Editing a minibinder against a rubrerythrin diiron-binding domain

The binder covers a helical face of a rubrerythrin diiron-binding domain-containing protein from a candidate division WOR-3 bacterium. This surface mixes a strip of hydrophobic side chains with polar and charged ones, and the 70-residue minibinder lays two helices against it.

Target sequence: MTTDSEILAGLRDAILTEHTGSSFYTIAAENTEDPKGREVFRMLAAEEDLHQRYLKKQYALIAGGRDPDPLAVSDTAALLEGDSPVFSTGIRDRIADAHREMTVLSVGLQLELNTISRYRELAERAGRPGLREFYDQLRTWEEGHARALERQSRLLREAYWDAAGFAPF

Starting binder: SSSDSSADIEALQVALVLVFLALRKGDRDGDSDQIRRLIRYLESLARRVPSPGIASRIRFVIRILRRRLR

Computed backbone of the complex, before any changes:
């Protein structure tokens, strides 16, 4: 059974989650010298800010006794659909900083996996069909983030192995 | 609200990672601006965290960062 108090608590957790992610990606961008990597982190930070704004709107609606907004998320799901590499070719030339960037990608991926799990749980306990759909849309969006980060992590590891002379495939 | 500890703990973990990332950067002349921006983000995190204990730990990290600005 899901009460308004439980729904609002879930929304507060979601808002904190998105704020945490936005803060992480903002700082990650500032600590990334590769232009394409910086752009991707800035895009991820901006999307987390957008999620945060949508969640705050849902919080205010529900706190005021209104239904969730059903159209909050659909227009931005395609932002990470591009085929271009997340990091440019130049990152291979800067392999000396690879450990820092691998740490950023690993932490970012863990945050996305935690967020995916949290939105799944929130959707299951939403208690309102519109709110469940909203959380499912955010989960799908964060799965796109996870795929982008996994792709970038693979490319960076391959560049590191090439520079170190361990390029078995 | 008995379920807020997971997101609160994550916020603290991220705060520590962000400090690690910012302090490992080698640009001494630019460190002050990055540390000030980091403090602003951490202050915002501390305001959003429901657990007073975890918020206090984030504020402790902020105090450490402020000492490095001097």
């Amino acid at each position: 059974m899901t009460t308004d108090s439980e729904i609002l608590a879930g929304l507060r957790d979601a808002i904190l989650t998105e704020h945490t992610g936005s803060s992480f990606y903002t700082i990650a961008a500032e600590n990334t010298e590769d232009p394409k990597g910086r752009e991707v982190f800035r895009m991820l930070a901006a999307e987390e800010d957008l999620h945060q704004r949508y969640l705050k709107k849902q919080y205010a609606l529900i706190a005021g006794g209104r239904d969730p907004d059903p159209l909050a998320v659909s227009d931005t799901a395609a932002l990470l659909e591009g085929d271009s590499p997340v990091f440019s070719t130049g990152i291979r030339d800067r392999i000396a900083d690879a450990h820092r960037e691998m740490t950023v990608l690993s932490v970012g991926l863990q945050l996305e996996l935690n967020t995916i799990s949290r939105y799944r749980e929130l959707a299951e306990r939403a208690g309102r069909p519109g709110l469940r759909e909203f959380y499912d849309q955010l989960r799908t969006w964060e799965e796109g983030h996870a795929r982008a980060l996994e792709r970038q992590s693979r490319l960076l590891r391959e560049a590191y192995w090439d520079a170190a002379g361990f390029a078995p495939f | 609200s008995s379920s807020d500890s997971s997101a609160d703990i994550e916020a603290l973990q991220v705060a520590l990672v962000l400090v690690f990332l910012a302090l490992r950067k080698g640009d001494r002349d630019g460190d002050s601006d990055q540390i000030r921006r980091l403090i602003r983000y951490l202050e915002s995190l501390a305001r959003r965290v429901p657990s007073p204990g975890i918020a206090s730990r984030i504020r402790f990290v902020i105090r450490i960062l402020r000492r490095r600005l001097r």

Every structure and outcome here is a computed prediction, and none has been tested in the laboratory. Each round edits the binder and compares the result with the parent sequence, the best design up to that point.

Round 1. L18D changes a helix 1 leucine that packs on target S23, F24 and I27, and R48K changes a helix 2 arginine that hydrogen-bonds to target H19. The pair ranks far worse than the parent sequence and yields no reliable pose. Burying a carboxylate against hydrophobic residues is the likelier cause, although the edits are not tested separately.

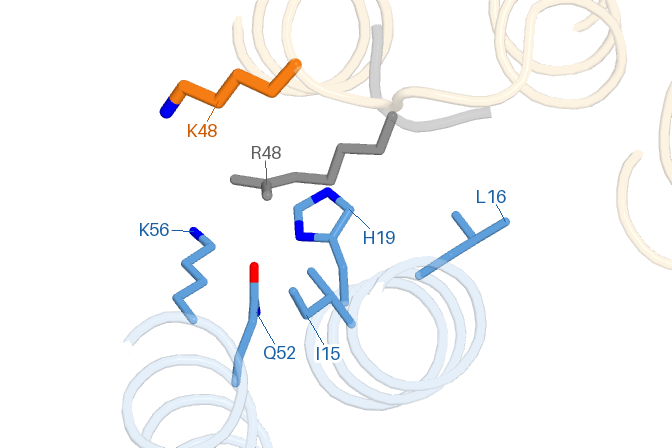
R48K laid onto the earlier pose, with the old side chain in gray, the new one in orange, and target I15, L16, H19, Q52 and K56 in blue. In every panel, a dashed line is a polar contact in that particular model; the description keeps to bonds found in a majority of the models.

Round 2. K25L replaces a loop lysine that hydrogen-bonds to the backbone of target E30. The variant ranks about level, so the parent sequence stays. The leucine finds no lasting contact, suggesting that this hydrogen bond contributes little.

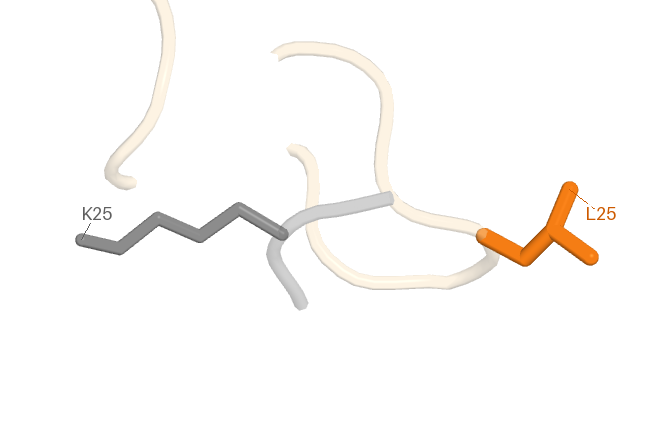
K25L, with the old binder laid onto the new pose and no target residue near enough to draw.

Round 3. D8E and V14I alter helix 1, where D8 grazes target L16 and V14 packs on target T20, F24 and L111, while S32N alters a helix 2 residue with no stable contact. Together they rank better and are carried forward. E8 now packs on target L16, I14 keeps the valine's partners, and N32 makes no stable contact. Binder Q34 also gains a hydrogen bond to target N31. Slightly longer side chains may fill the interface better, but no single edit can take the credit.

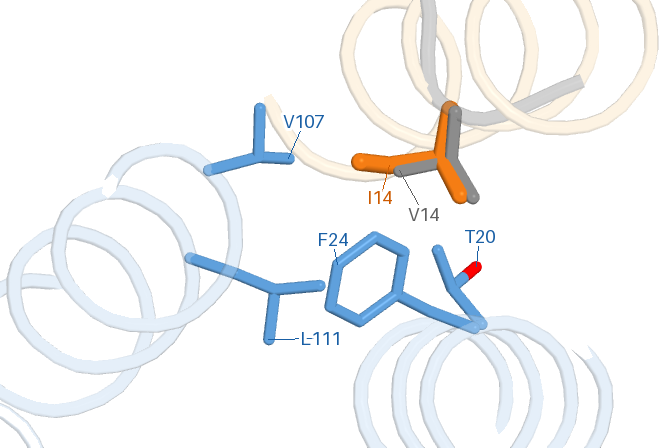
V14I beside target T20, F24, V107 and L111.

Round 4. I14M changes the new isoleucine, which sits against target T20, F24 and L111. The edit is computed to be strongly unfavorable, and the binder's placement becomes uncertain. Methionine is also hydrophobic, so shape probably matters: this site seems to suit the compact, branched valine and isoleucine.

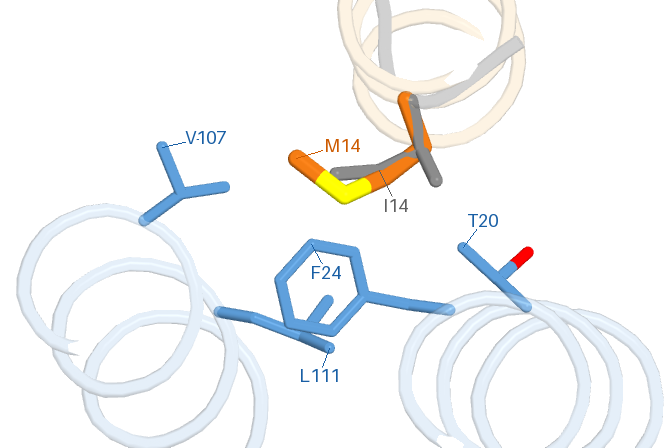
I14M with target T20, F24, V107 and L111.

Round 5. E8P puts proline in helix 1, replacing the glutamate that rests on target L16. It scores far below the parent sequence, with no dependable pose. Proline lacks a backbone amide hydrogen and may distort this end of the helix.

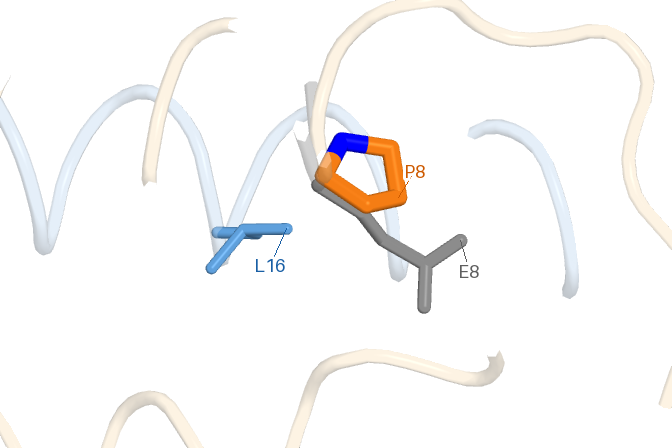
E8P next to target L16.

Round 6. E10L replaces a helix 1 glutamate that hydrogen-bonds to target N114 and forms a salt bridge with target R118. This ranks much worse, and no clear binding arrangement emerges. Leucine can make neither interaction, which suggests that these polar links help anchor the helix.

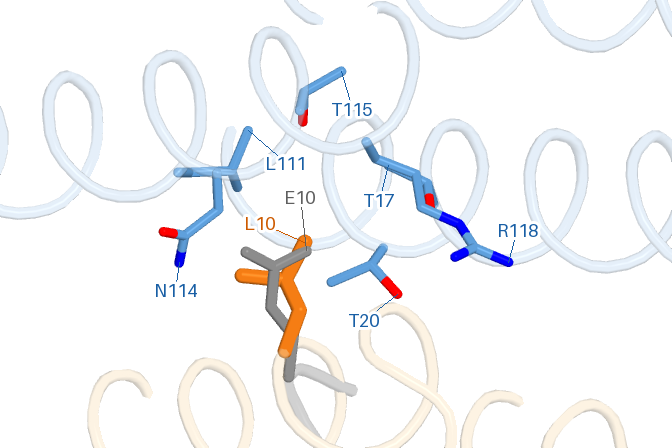
E10L near target L111, N114 and R118.

Round 7. A7K changes a helix 1 alanine tucked against target D13 and R118, and R37T changes the helix 2 arginine that forms a salt bridge with target E30. The combination is computed to be highly unfavorable and has no reliable pose. Lysine may crowd or repel target R118, and threonine cannot keep the salt bridge. Either could be responsible.

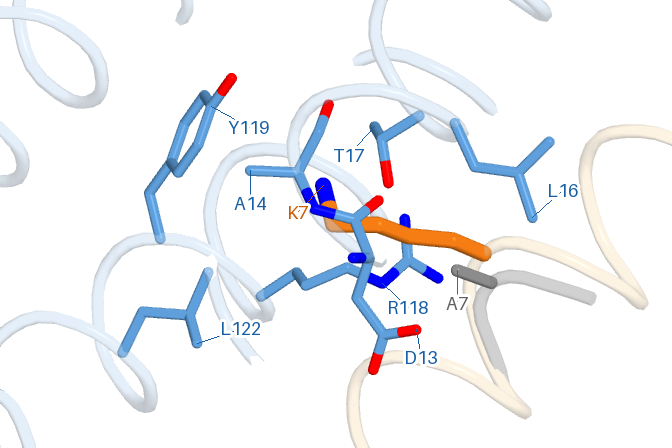
A7K laid onto the earlier pose, among target D13, L16, T17 and R118.

Round 8. Q34L and L45D both fall in helix 2, where Q34 hydrogen-bonds to target N31 and L45 packs on target H19 and T20. The variant scores well below the parent sequence and cannot be placed with confidence. A charge in a packed position is a plausible cause, though the loss of the glutamine may contribute.

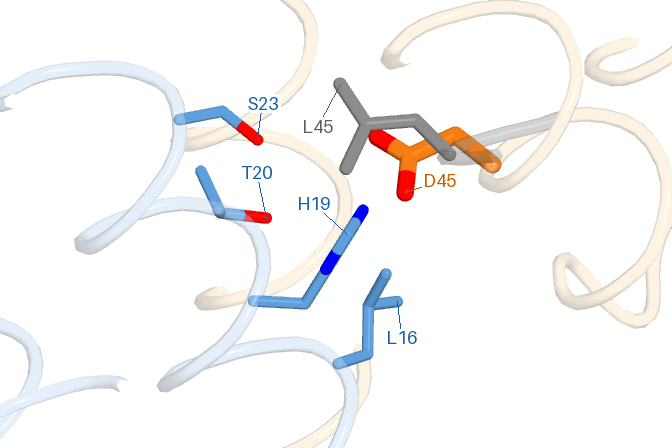
L45D laid onto the earlier pose, facing target L16, H19, T20 and S23.

Round 9. S5L replaces the serine just before helix 1, which hydrogen-bonds to target D13. It ranks far worse, leaving the pose unresolved. A small polar residue probably suits this charged edge, and serine may also help cap the helix.

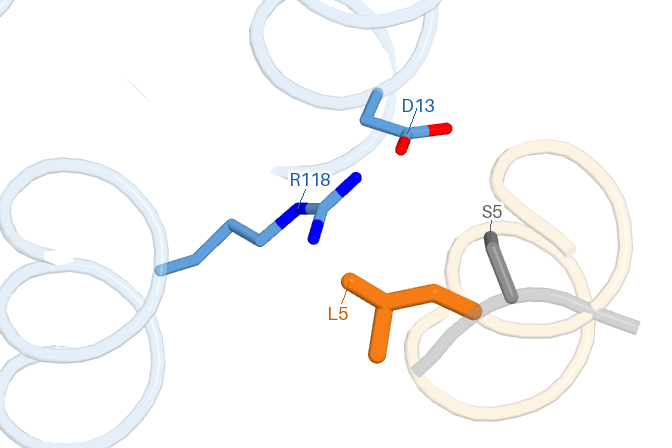
S5L with target D13 and R118.

Round 10. V17F enlarges a helix 1 residue that packs only on target V107. The edit is computed to be favorable and joins the parent sequence. The ring reaches target F24, T103 and V104 as well as V107, and binder L21 gains contacts with target N31 and R100. Phenylalanine appears to fill a largely hydrophobic space that valine leaves open.

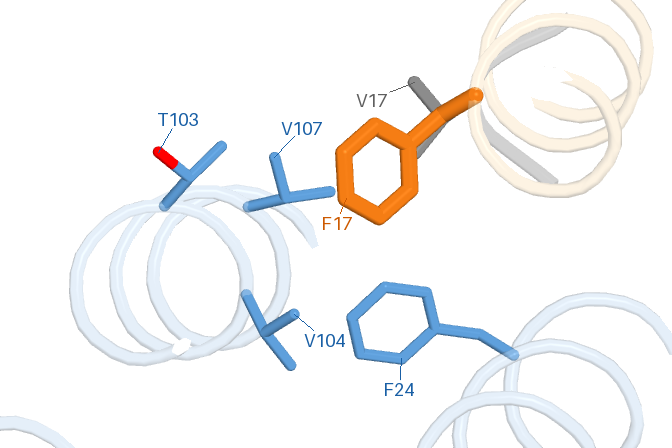
V17F among target F24, T103, V104 and V107.

Round 11. R48L replaces the arginine that packs on target H19 close to target K56, and P50V replaces a loop proline with no lasting contact. The pair scores above the parent sequence and is kept. L48 packs on target L16 and H19, while V50 makes no stable contact here. Trading a like-charge clash for hydrophobic packing is a reasonable explanation, but P50V could also help through the loop's shape.

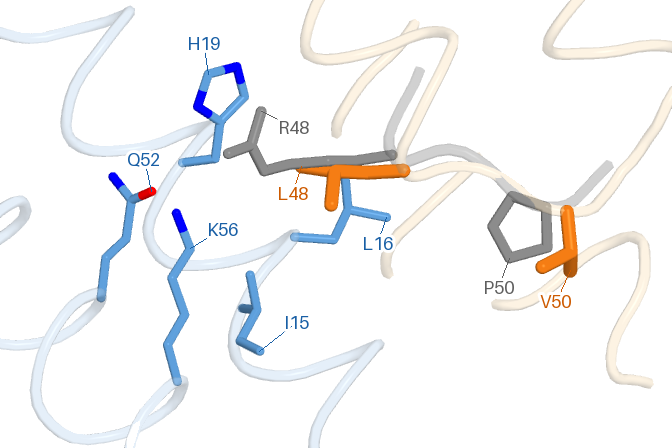
R48L and P50V, with target I15, L16, H19, Q52 and K56.

Round 12. A11E changes a helix 1 alanine lying on target L16, and L38F changes a helix 2 leucine lying on target I27. The result ranks much worse and lacks a trustworthy pose. Both side chains grow and one gains a charge, so crowding at either site is possible.

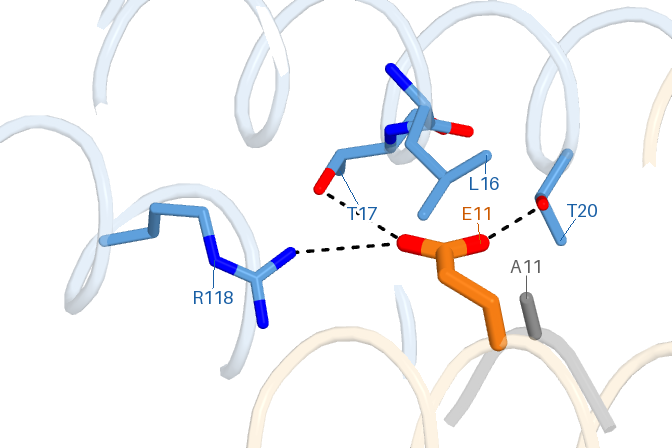
A11E beside target L16, T17, T20 and R118.

Round 13. E10M, A22K and Q34F come together. E10 touches target L111 and bonds to target N114 and R118, A22 brushes target N31, and Q34 lightly touches target E30 and N31. The trio is computed to be strongly unfavorable. M10 merely packs on target N114, K22 has no stable partner, and F34 packs on target I27 as binder L38 loses that contact. Losing the glutamate's polar links would fit round 6, though the other edits may share the blame.

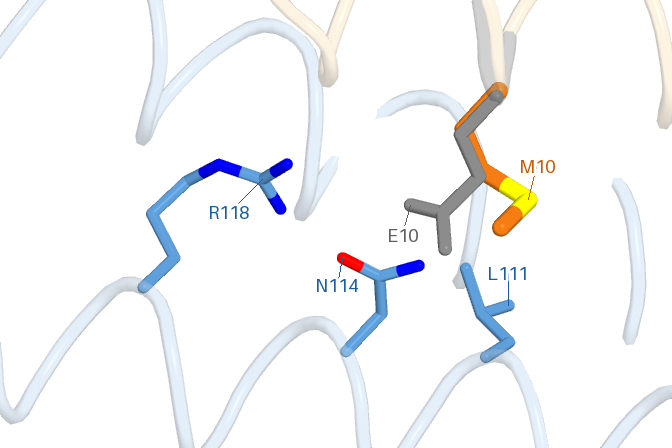
E10M with target L111, N114 and R118.

Round 14. S44E lengthens a helix 2 serine that only just reaches target H19. The ranking is essentially unchanged, and the edit is not kept. E44 packs on target H19, while elsewhere binder K25 gains target N31 and binder L38 loses target I27. These shifts may offset one another.

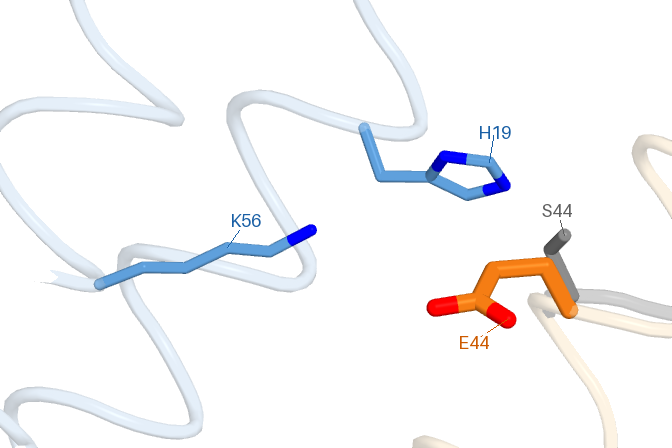
S44E near target H19 and K56.

Round 15. S5R, E8W and I14Y bring in larger side chains. S5 grazes target D13, E8 packs on target L16, and I14 packs on target T20 and F24. The variant scores far below the parent sequence, without a credible pose. Single edits at all three positions have already ranked worse, so the cause cannot be narrowed to one.

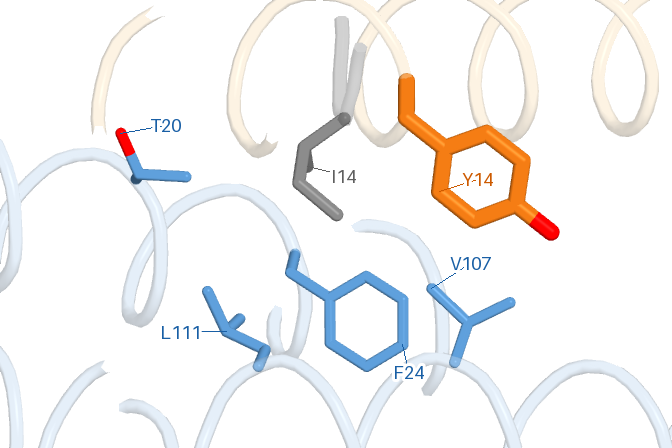
I14Y laid onto the earlier pose, with target T20, F24, V107 and L111.

Round 16. A11Y puts an aromatic ring in place of the alanine on target L16. It ranks far worse. Y11 packs on target L16, T17 and T20 and hydrogen-bonds to T17, but binder S6 and A7 lose their hold on target R118, and A7 also leaves target D13. The ring probably wedges the start of helix 1 away, so new local contacts can come at a net cost.

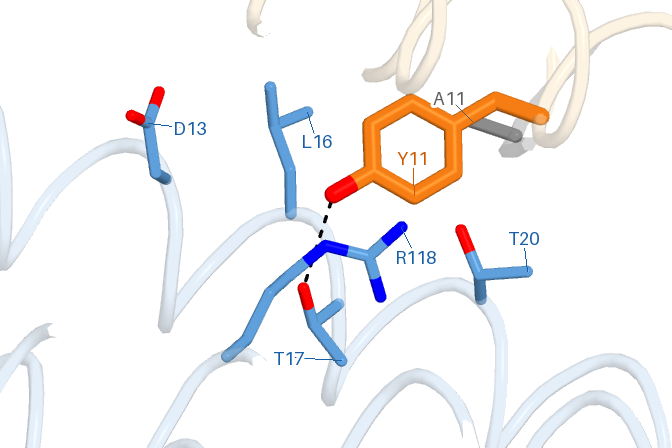
A11Y among target D13, L16, T17, T20 and R118.

Round 17. F17L replaces the ring that spans target F24, T103, V104 and V107. The edit is computed to be very unfavorable. Of those partners leucine keeps only V107, and binder L21 loses target N31, R100 and V104. As with valine, an aliphatic side chain seems unable to fill this space.

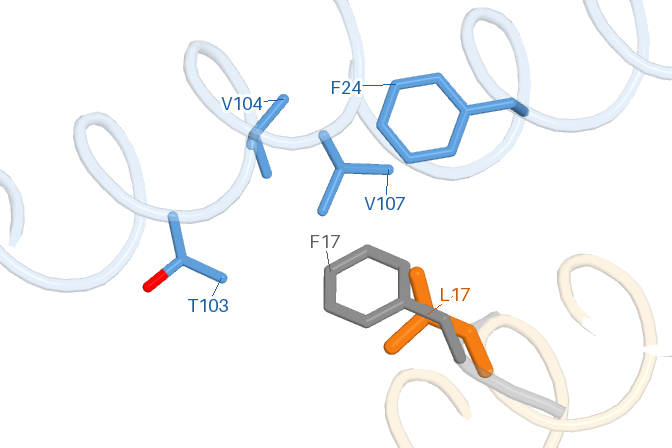
F17L with target F24, T103, V104 and V107.

Round 18. L45M changes a helix 2 leucine that by now makes only slight contact with target L16 and H19. It ranks better and becomes the parent sequence. M45 packs on target H19 and T20, and binder Q34 gains target I27, although binder E8 and R24 now lie near like charges, target D13 and R100 respectively. The flexible, uncharged methionine probably reaches this surface more easily than leucine.

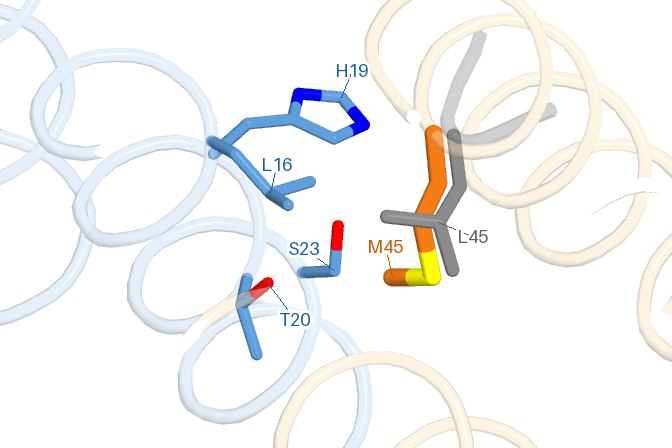
L45M facing target L16, H19, T20 and S23.

The best design overall comes from round 18 and carries D8E, V14I, V17F, S32N, L45M, R48L and P50V. It ranks far better than the start, and its interface is predicted with confidence.

Final binder: SSSDSSAEIEALQIALFLVFLALRKGDRDGDNDQIRRLIRYLESMARLVVSPGIASRIRFVIRILRRRLR

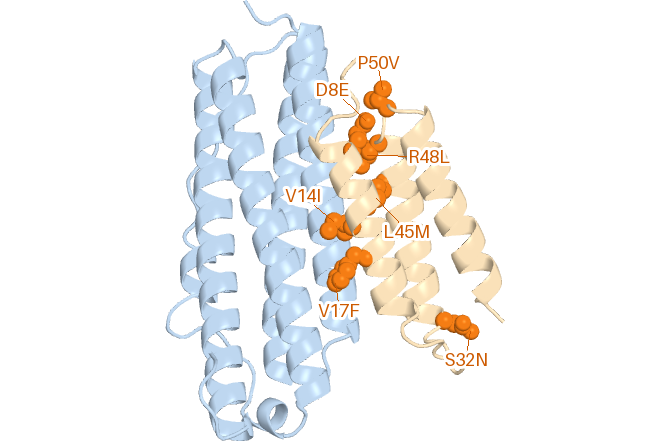
The final complex, with the target in pale blue, the binder in pale orange, and side chains that differ from the start as orange spheres.

Against this target, the predictions favor a closely fitted hydrophobic center on helix 1. That means phenylalanine at binder position 17 against target F24, T103, V104 and V107, and a compact branched residue at 14 against target T20 and F24, with L18 and L21 retained alongside. On helix 2 they favor methionine at 45 and, with less direct evidence, leucine at 48, covering the region around target L16, H19 and T20.

At the edge, the predictions favor glutamate at binder position 10, paired with target N114 and R118, serine at 5 near target D13, and a small residue at 11. Binder positions 25 and 44 tolerate the edits tried. The edits to avoid are proline at 8, methionine at 14, leucine at 17, bulk at 5 or 11, and a hydrophobic residue at 10. Acidic residues at 18 and 45 and lysine at 7 also look risky, though each is tested only alongside another edit.